# Side-chain swaps in a nanobody against a Pseudomonas DRBM domain-containing protein

A glutamate on a helix offers its negative charge to the binder, with tyrosine, alanine and leucine side chains nearby. This site belongs to a DRBM domain-containing protein from Pseudomonas, and the binder is a nanobody. Every structure and outcome here is a model's prediction, not a laboratory measurement.

Target sequence: MSLLLDRYYSHEIALEEGLTAYVHCDWINSEPGHVASEARIVVRQGDTENQIGRIKGPIQRDDANEQGTKIAEAWYAKQKGLTTE

Starting nanobody: QVQLVESGGGLVQAGGSLRLSCAASGRTSSIYAMGWFRQAQGKEREFVATIRWSGGRKYYTNSVKGRFTISRDDATNTVYLQMNSLKPEDTAIYYCAAGDKSRRFVLNTVGSADYWGQGTQVTVSS

Predicted structure:
Amino acid sequence: MSLLLDRYYSHEIALEEGLTAYVHCDWINSEPGHVASEARIVVRQGDTENQIGRIKGPIQRDDANEQGTKIAEAWYAKQKGLTTE
Amino acid sequence: QVQLVESGGGLVQAGGSLRLSCAASGRTSSIYAMGWFRQAQGKEREFVATIRWSGGRKYYTNSVKGRFTISRDDATNTVYLQMNSLKPEDTAIYYCAAGDKSRRFVLNTVGSADYWGQGTQVTVSS
Repeated sequence: MSLLLDRYYSHEIALEEGLTAYVHCDWINSEPGHVASEARIVVRQGDTENQIGRIKGPIQRDDANEQGTKIAEAWYAKQKGLTTE
Repeated sequence: QVQLVESGGGLVQAGGSLRLSCAASGRTSSIYAMGWFRQAQGKEREFVATIRWSGGRKYYTNSVKGRFTISRDDATNTVYLQMNSLKPEDTAIYYCAAGDKSRRFVLNTVGSADYWGQGTQVTVSS
């Protein structure tokens, strides 16, 4: 899997210094970069990466990124004892 | 650079309401988030509420849950803090803060703020 494909299709959510979330899509073979069979939401801190959610497909890239962003932000708020809207 | 100017502070009785405003000027296109912090006498500055420009996600400290509402007006680069059911423990200097898109962090700590206003006093009497 090339870095170019990841660059174009992986969505990144910066949360705080040293803590970033990603939406990683598993693309349907006939629809690379457009429709995912699933999306995984992971958080990276240093060398550690942990999955915090999953979205069942089929789902379009923009929808997966939007839902994944909401999952990451809700997770972050819970970690920090914050209320979200 | 970015300048932030707060207004709307004052003296109010417990149970009352106030609405704070913060107008941003200058290089406002670089703002990724705006929010409010507060500092009570003898205490450290603490996070109150923030709103991200992208997606409009709002974050609140738990002690203001259900009482304070942050909102924004994109046309005027202004954020508001509607403070209802005020308590004496809400007494503080309230500071507007903004986060720059170069970092794109959730604006929920003093260290995540790139720009600050001068502050406006809110005093809640018993």

Numbering runs sequentially along each chain and follows no antibody scheme. The glutamate is target E73, which starts out paired with R52 and R57 in the binder's CDR2 loop. The binder's CDR3 lies along target A14 to E17 and against Y76, while its framework meets target G81, L82, T83 and E85. Each mutant is built on the running best and compared with it.

## F105->L

Q: Binder F105, in CDR3, rests on target A14, L15, E16 and E17. Is F105->L predicted to compromise binding relative to the running best?

A: Yes, it compromises predicted binding, and the starting design stays. The mutant cannot be placed reliably on the target. Leucine may fit this stretch awkwardly, but there are no contacts to confirm that.

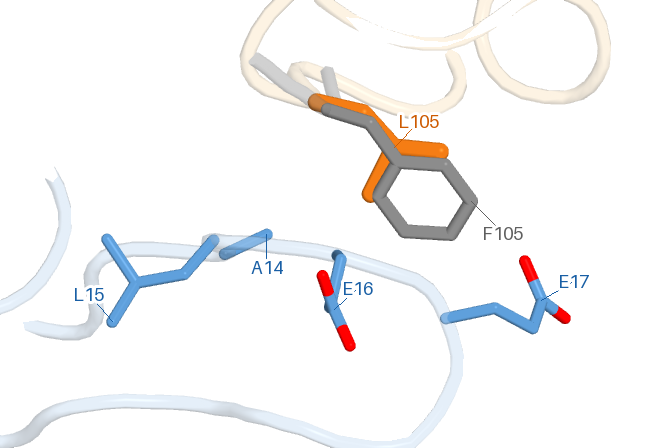
F105->L beside target A14, L15, E16 and E17, with the old side chain in gray, the new one in orange and target residues in blue. Each close-up shows one of several predicted models, with close polar atoms joined by dashes; the text counts only contacts that most of the models share.

## M34->I, F105->L and V106->R

Q: Binder M34, in CDR1, has no lasting target contact, and F105 covers target A14 to E17. Binder V106, in CDR3, touches target L15 and Y76 and shares a backbone hydrogen bond with L15. In short, what is the expected effect of M34->I, F105->L and V106->R?

A: They are expected to diminish binding greatly and are dropped. No dependable pose emerges. Arginine may suit valine's largely nonpolar surroundings poorly, but the swaps share the result.

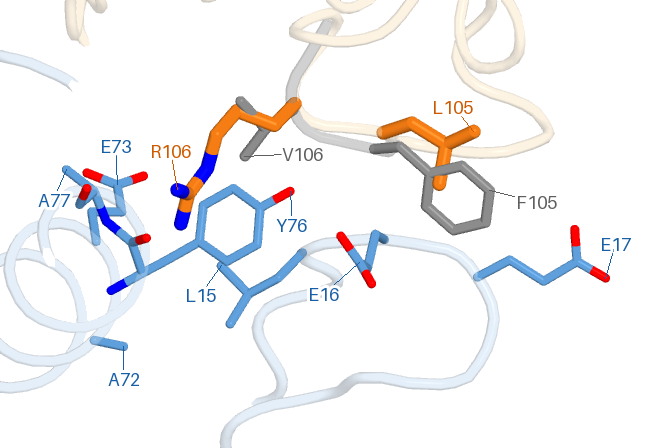
F105->L and V106->R, laid onto the earlier design's pose, near target L15, E16, E17, E73 and Y76.

## K58->Q

Q: Binder K58, in CDR2, lies against target E85, forming a salt bridge and a backbone hydrogen bond. What happens to affinity when K58->Q is introduced?

A: Predicted affinity falls, so K58 stays. The pose becomes uncertain. Glutamine can still bond through its backbone, so the lost positive charge is a plausible cause.

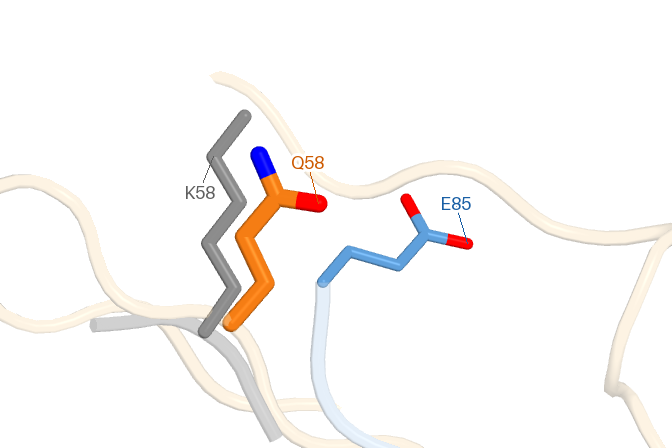
K58->Q beside target E85.

## Y59->I

Q: Binder Y59, in CDR2, sits against target A77, L82 and T84. Relative to the running best, is the Y59->I mutant a tighter or a looser binder?

A: Tighter, by prediction, and it becomes the running best. I59 touches target L82. Binder R57 now leans on target K70, while binder K58 loses its salt bridge to E85. A compact, branched hydrocarbon probably fits this nonpolar spot better than a large ring.

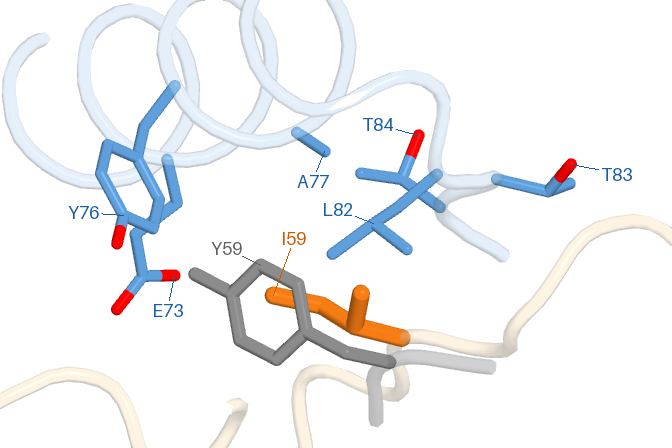
Y59->I among target Y76, A77, L82 and T84.

## R57->S, I59->Y and V106->R

Q: Binder R57 touches target K70 and pairs with E73, binder I59 meets target L82, and binder V106 contacts target L15 and Y76. Do R57->S, I59->Y and V106->R compromise predicted binding?

A: Yes, severely, and the mutant is set aside. It has no trustworthy pose. It undoes the helpful swap at 59 and again puts a charge at 106, though no single swap can be blamed.

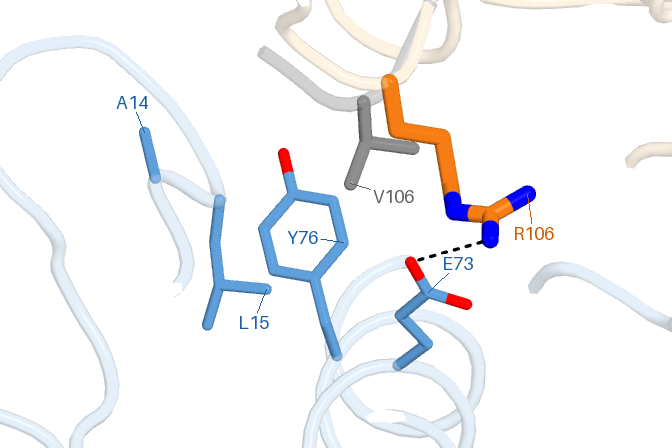
V106->R near target A14, L15, E73 and Y76.

## R103->V

Q: Binder R103, in CDR3, only grazes target A14. Briefly, what is the expected effect of R103->V?

A: It is expected to diminish binding sharply, so R103 stays. The complex can no longer be modelled with confidence. So faint a contact does not explain the loss; perhaps arginine helps to shape the loop.

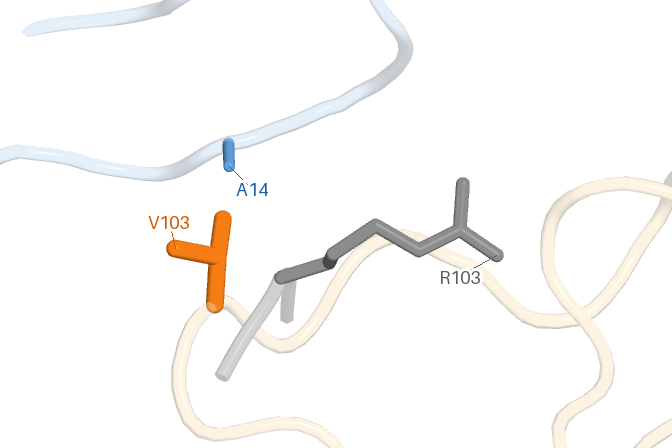
R103->V beside target A14.

## R52->M

Q: Binder R52, in CDR2, lies against target E73 and forms salt bridges with it and E66. What happens to affinity with R52->M?

A: Modelled affinity falls, and the swap is discarded. M52 just brushes target E73. Methionine offers neither a charge nor a hydrogen-bond donor, which probably leaves the carboxylate short of a polar partner.

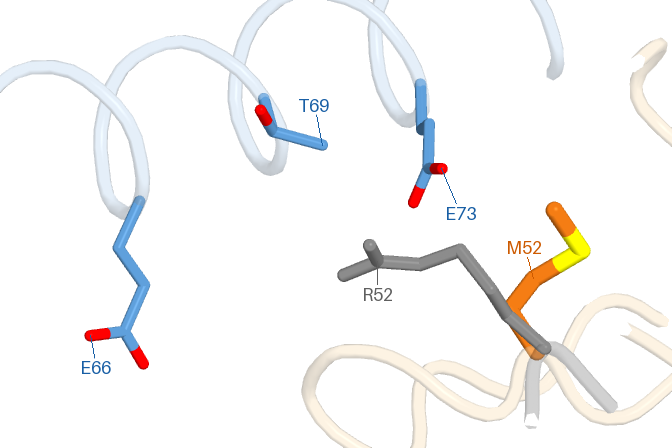
R52->M near target E66, T69 and E73.

## R57->S

Q: Binder R57, in CDR2, rests against target K70 and E73, with a salt bridge to the latter. Is the mutant with R57->S alone tighter or looser than the running best?

A: It is predicted to be tighter and becomes the running best. S57 hydrogen-bonds to target E73. Serine may satisfy the glutamate without bringing a long, positive side chain close to target K70. A useful swap can evidently hide in a losing combination.

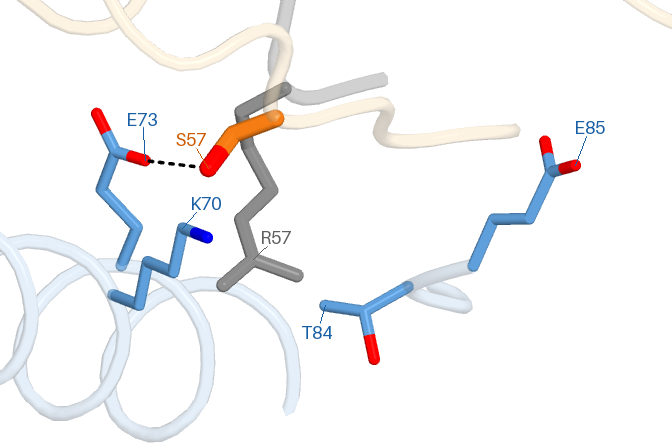
R57->S near target K70, E73, T84 and E85.

## I59->T

Q: Binder I59 now nestles against target A77 and L82. Is I59->T predicted to compromise binding?

A: Yes, heavily, so I59 is kept. No reliable placement is found. Threonine branches like isoleucine but is smaller and carries a hydroxyl, which suggests that this spot needs nonpolar bulk as well as branching.

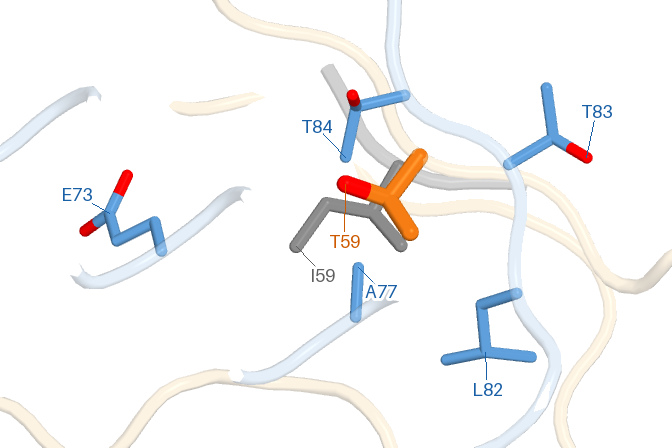
I59->T near target A77, L82, T83 and T84.

## I59->Y, F105->G and N108->H

Q: Binder I59 meets target A77 and L82, and binder F105 covers target A14 to E17. Binder N108, in CDR3, touches target Y76 and L82 and hydrogen-bonds to Y76. In brief, what is expected from I59->Y, F105->G and N108->H?

A: They are expected to diminish binding greatly, and none is kept. The binder's position is unresolved. New rings at 59 and 108 might crowd target L82, but the swaps' effects cannot be separated.

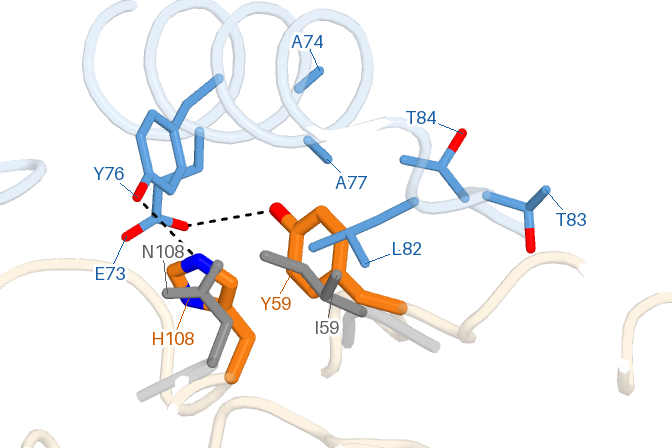
I59->Y and N108->H around target Y76, A77 and L82.

## R52->Q, I59->L and N108->K

Q: Binder R52 pairs with target E73, binder I59 touches target A77 and L82, and binder N108 contacts target Y76 and L82. What happens to affinity with R52->Q, I59->L and N108->K?

A: Predicted affinity falls steeply, and the running best stands. There is no credible pose to inspect. The swaps alter both the pairing with target E73 and the packing around L82, and either could matter.

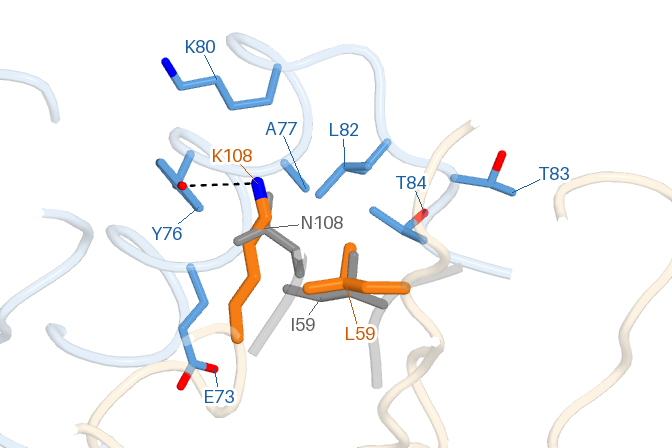
N108->K and I59->L near target Y76, A77, K80 and L82.

## S54->Y, G55->A and V106->I

Q: In the binder's CDR2, S54 has no steady target contact and G55 skims target E66 and K70. Binder V106 contacts target L15 and Y76. Do S54->Y, G55->A and V106->I make a tighter or a looser binder?

A: A tighter one in the model, and all three are carried forward. Y54 spreads over target H11, N65, E66 and T69 and hydrogen-bonds to the E66 backbone. A55 settles against target T69 and K70. I106 keeps valine's contacts and reaches target E73, which binder S57 now also presses against. The added bulk probably fills open space, though no swap can take the credit alone.

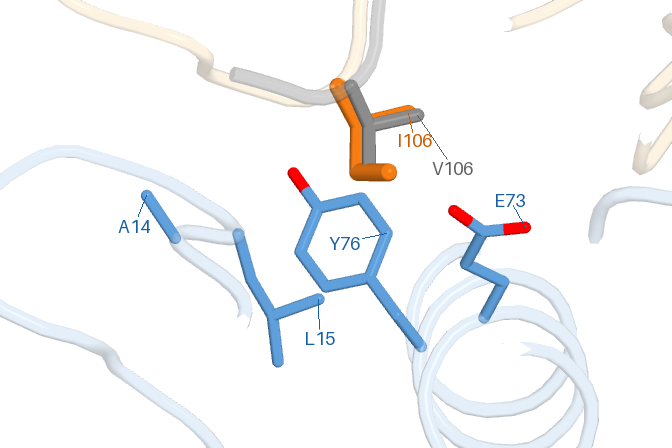
V106->I among target A14, L15, E73 and Y76.

## F105->G

Q: Binder F105 still lies across target A14 to E17. Does F105->G alone compromise predicted binding?

A: No, it roughly matches the running best, which keeps F105. G105 hardly reaches target A14, L15 and E16. Binder Y54 and N108 lose their hydrogen bonds to target E66 and Y76, and binder I106 leaves target E73. The ring seems dispensable in this design; the contacts do not explain why leucine was costly in the starting one.

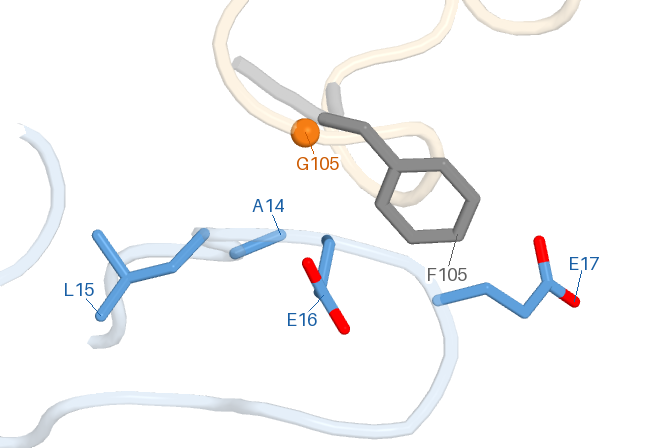
F105->G beside target A14, L15, E16 and E17.

## I59->L

Q: Binder I59 fits against target A77 and L82. What is the expected effect of I59->L alone?

A: It is expected to diminish binding greatly, so isoleucine stays. L59 touches target L82 and T84 but no longer A77. Binder Y54 loses its hold on target E66, and binder A55 leaves target T69. Leucine is an isomer of isoleucine, so shape is the likely cause: branching farther from the backbone may shift CDR2.

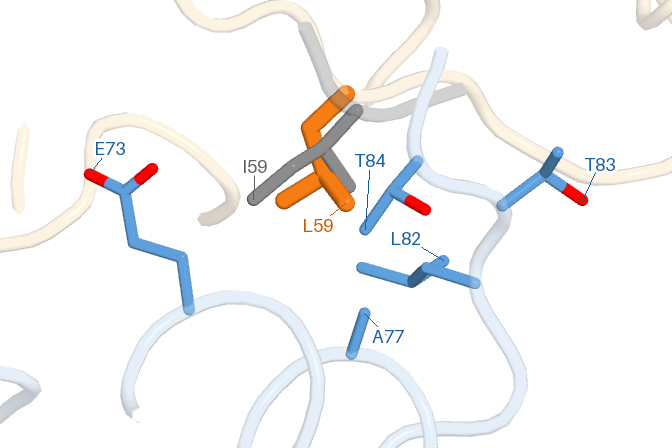
I59->L near target A77, L82, T83 and T84.

## I59->H

Q: Binder I59 remains in contact with target A77 and L82. What happens to affinity when I59->H is introduced?

A: Computed affinity falls a long way, and the swap is dropped. The model finds no convincing pose. A flat, polar ring probably suits these hydrocarbon side chains poorly.

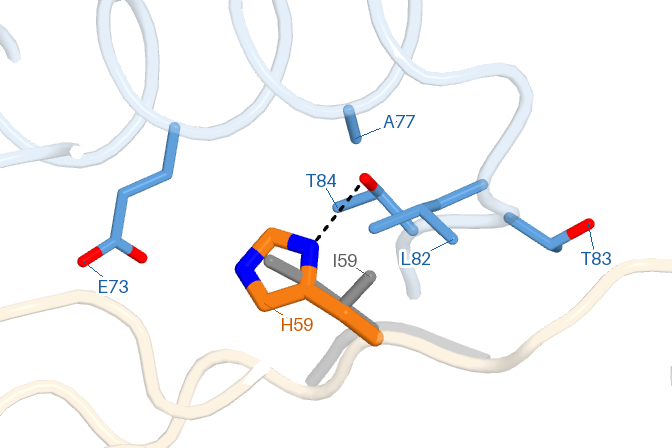
I59->H near target A77, L82, T83 and T84.

## R52->T

Q: Binder R52 lies against target E73 and forms a salt bridge with it. Relative to the running best, is the R52->T mutant tighter or looser?

A: It is predicted to be tighter and becomes the running best. T52 touches target E73 and hydrogen-bonds to it, although binder Y54 loses its contact and hydrogen bond with target E66. Taken with methionine's result, this suggests that the glutamate needs a polar partner here, and that a short hydroxyl side chain can serve better than a charge.

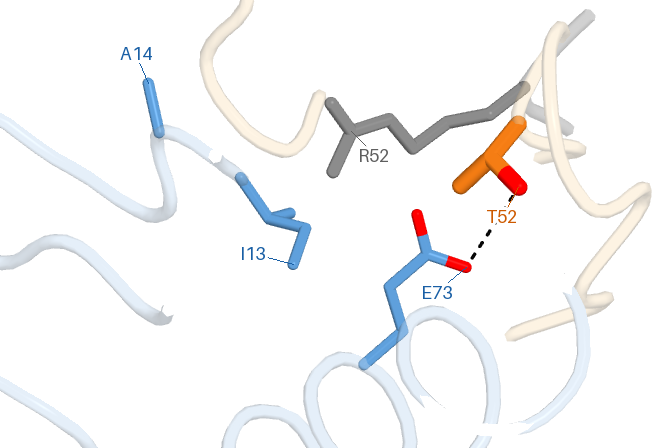
R52->T near target I13, A14 and E73.

## A55->N

Q: Binder A55 tucks against target T69 and K70. Is A55->N predicted to compromise binding?

A: Yes, it does in the model, and A55 stays. N55 makes only glancing contact with target T69, K70 and E73. Binder S57 no longer presses against target E73, binder I59 leaves target A77, and binder K58 loses the salt bridge to target E85 that it had regained. The larger, polar side chain may nudge the loop off the helix.

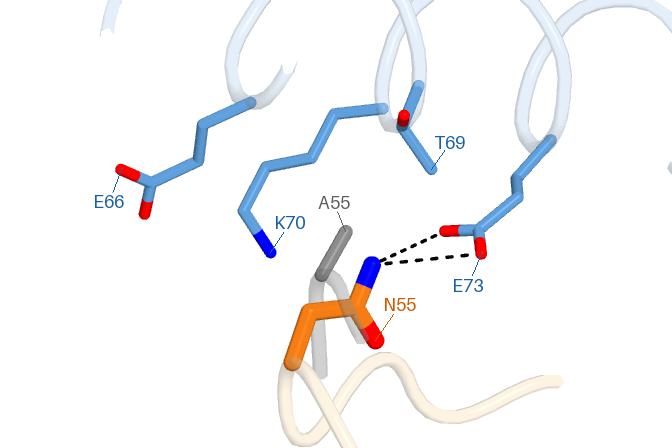
A55->N near target E66, T69, K70 and E73.

## The final design

The overall best carries R52->T, S54->Y, G55->A, R57->S, Y59->I and V106->I. It is predicted to bind far better than the starting nanobody, with a confidently modelled interface.

Final sequence: QVQLVESGGGLVQAGGSLRLSCAASGRTSSIYAMGWFRQAQGKEREFVATITWYAGSKIYTNSVKGRFTISRDDATNTVYLQMNSLKPEDTAIYYCAAGDKSRRFILNTVGSADYWGQGTQVTVSS

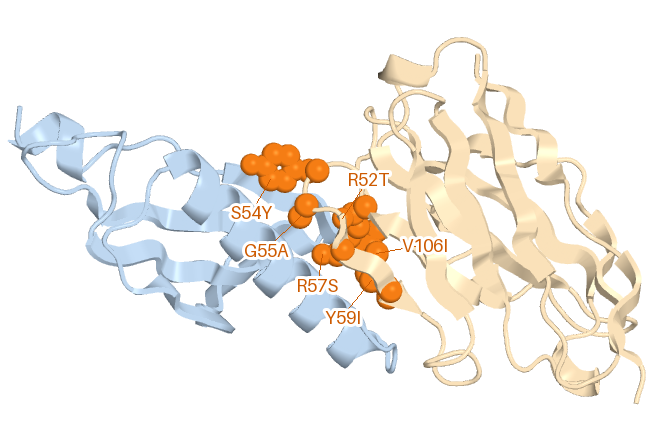
The whole final complex, with the target in pale blue, the binder in pale orange and the side chains that differ from the start as orange spheres.

## What this target wants from a binder

At target E73, the predictions favor short hydrogen-bonding partners, threonine at binder 52 and serine at 57, over arginines. Against target A77 and L82, they favor isoleucine at binder 59, apparently for both its shape and its nonpolar surface. They also favor, as a group, tyrosine at binder 54 against target H11 and T69, alanine at 55 against T69 and K70, and isoleucine at 106 against L15, E73 and Y76.

The predictions support keeping binder K58 opposite target E85, and binder R103 despite its faint contact. Binder N108 bonds to target Y76, and framework residues F47, Y60, N62 and K65 hold target G81, L82, T83 and E85, though none was tested alone. Binder F105 covers target A14 to E17, but glycine there does about as well.

They disfavor methionine at binder 52, asparagine at 55, glutamine at 58, valine at 103 and leucine at 105, and at 59 tyrosine and especially threonine, leucine and histidine. Arginine at 106 and histidine or lysine at 108 appear only in losing combinations, so the case against them is less certain.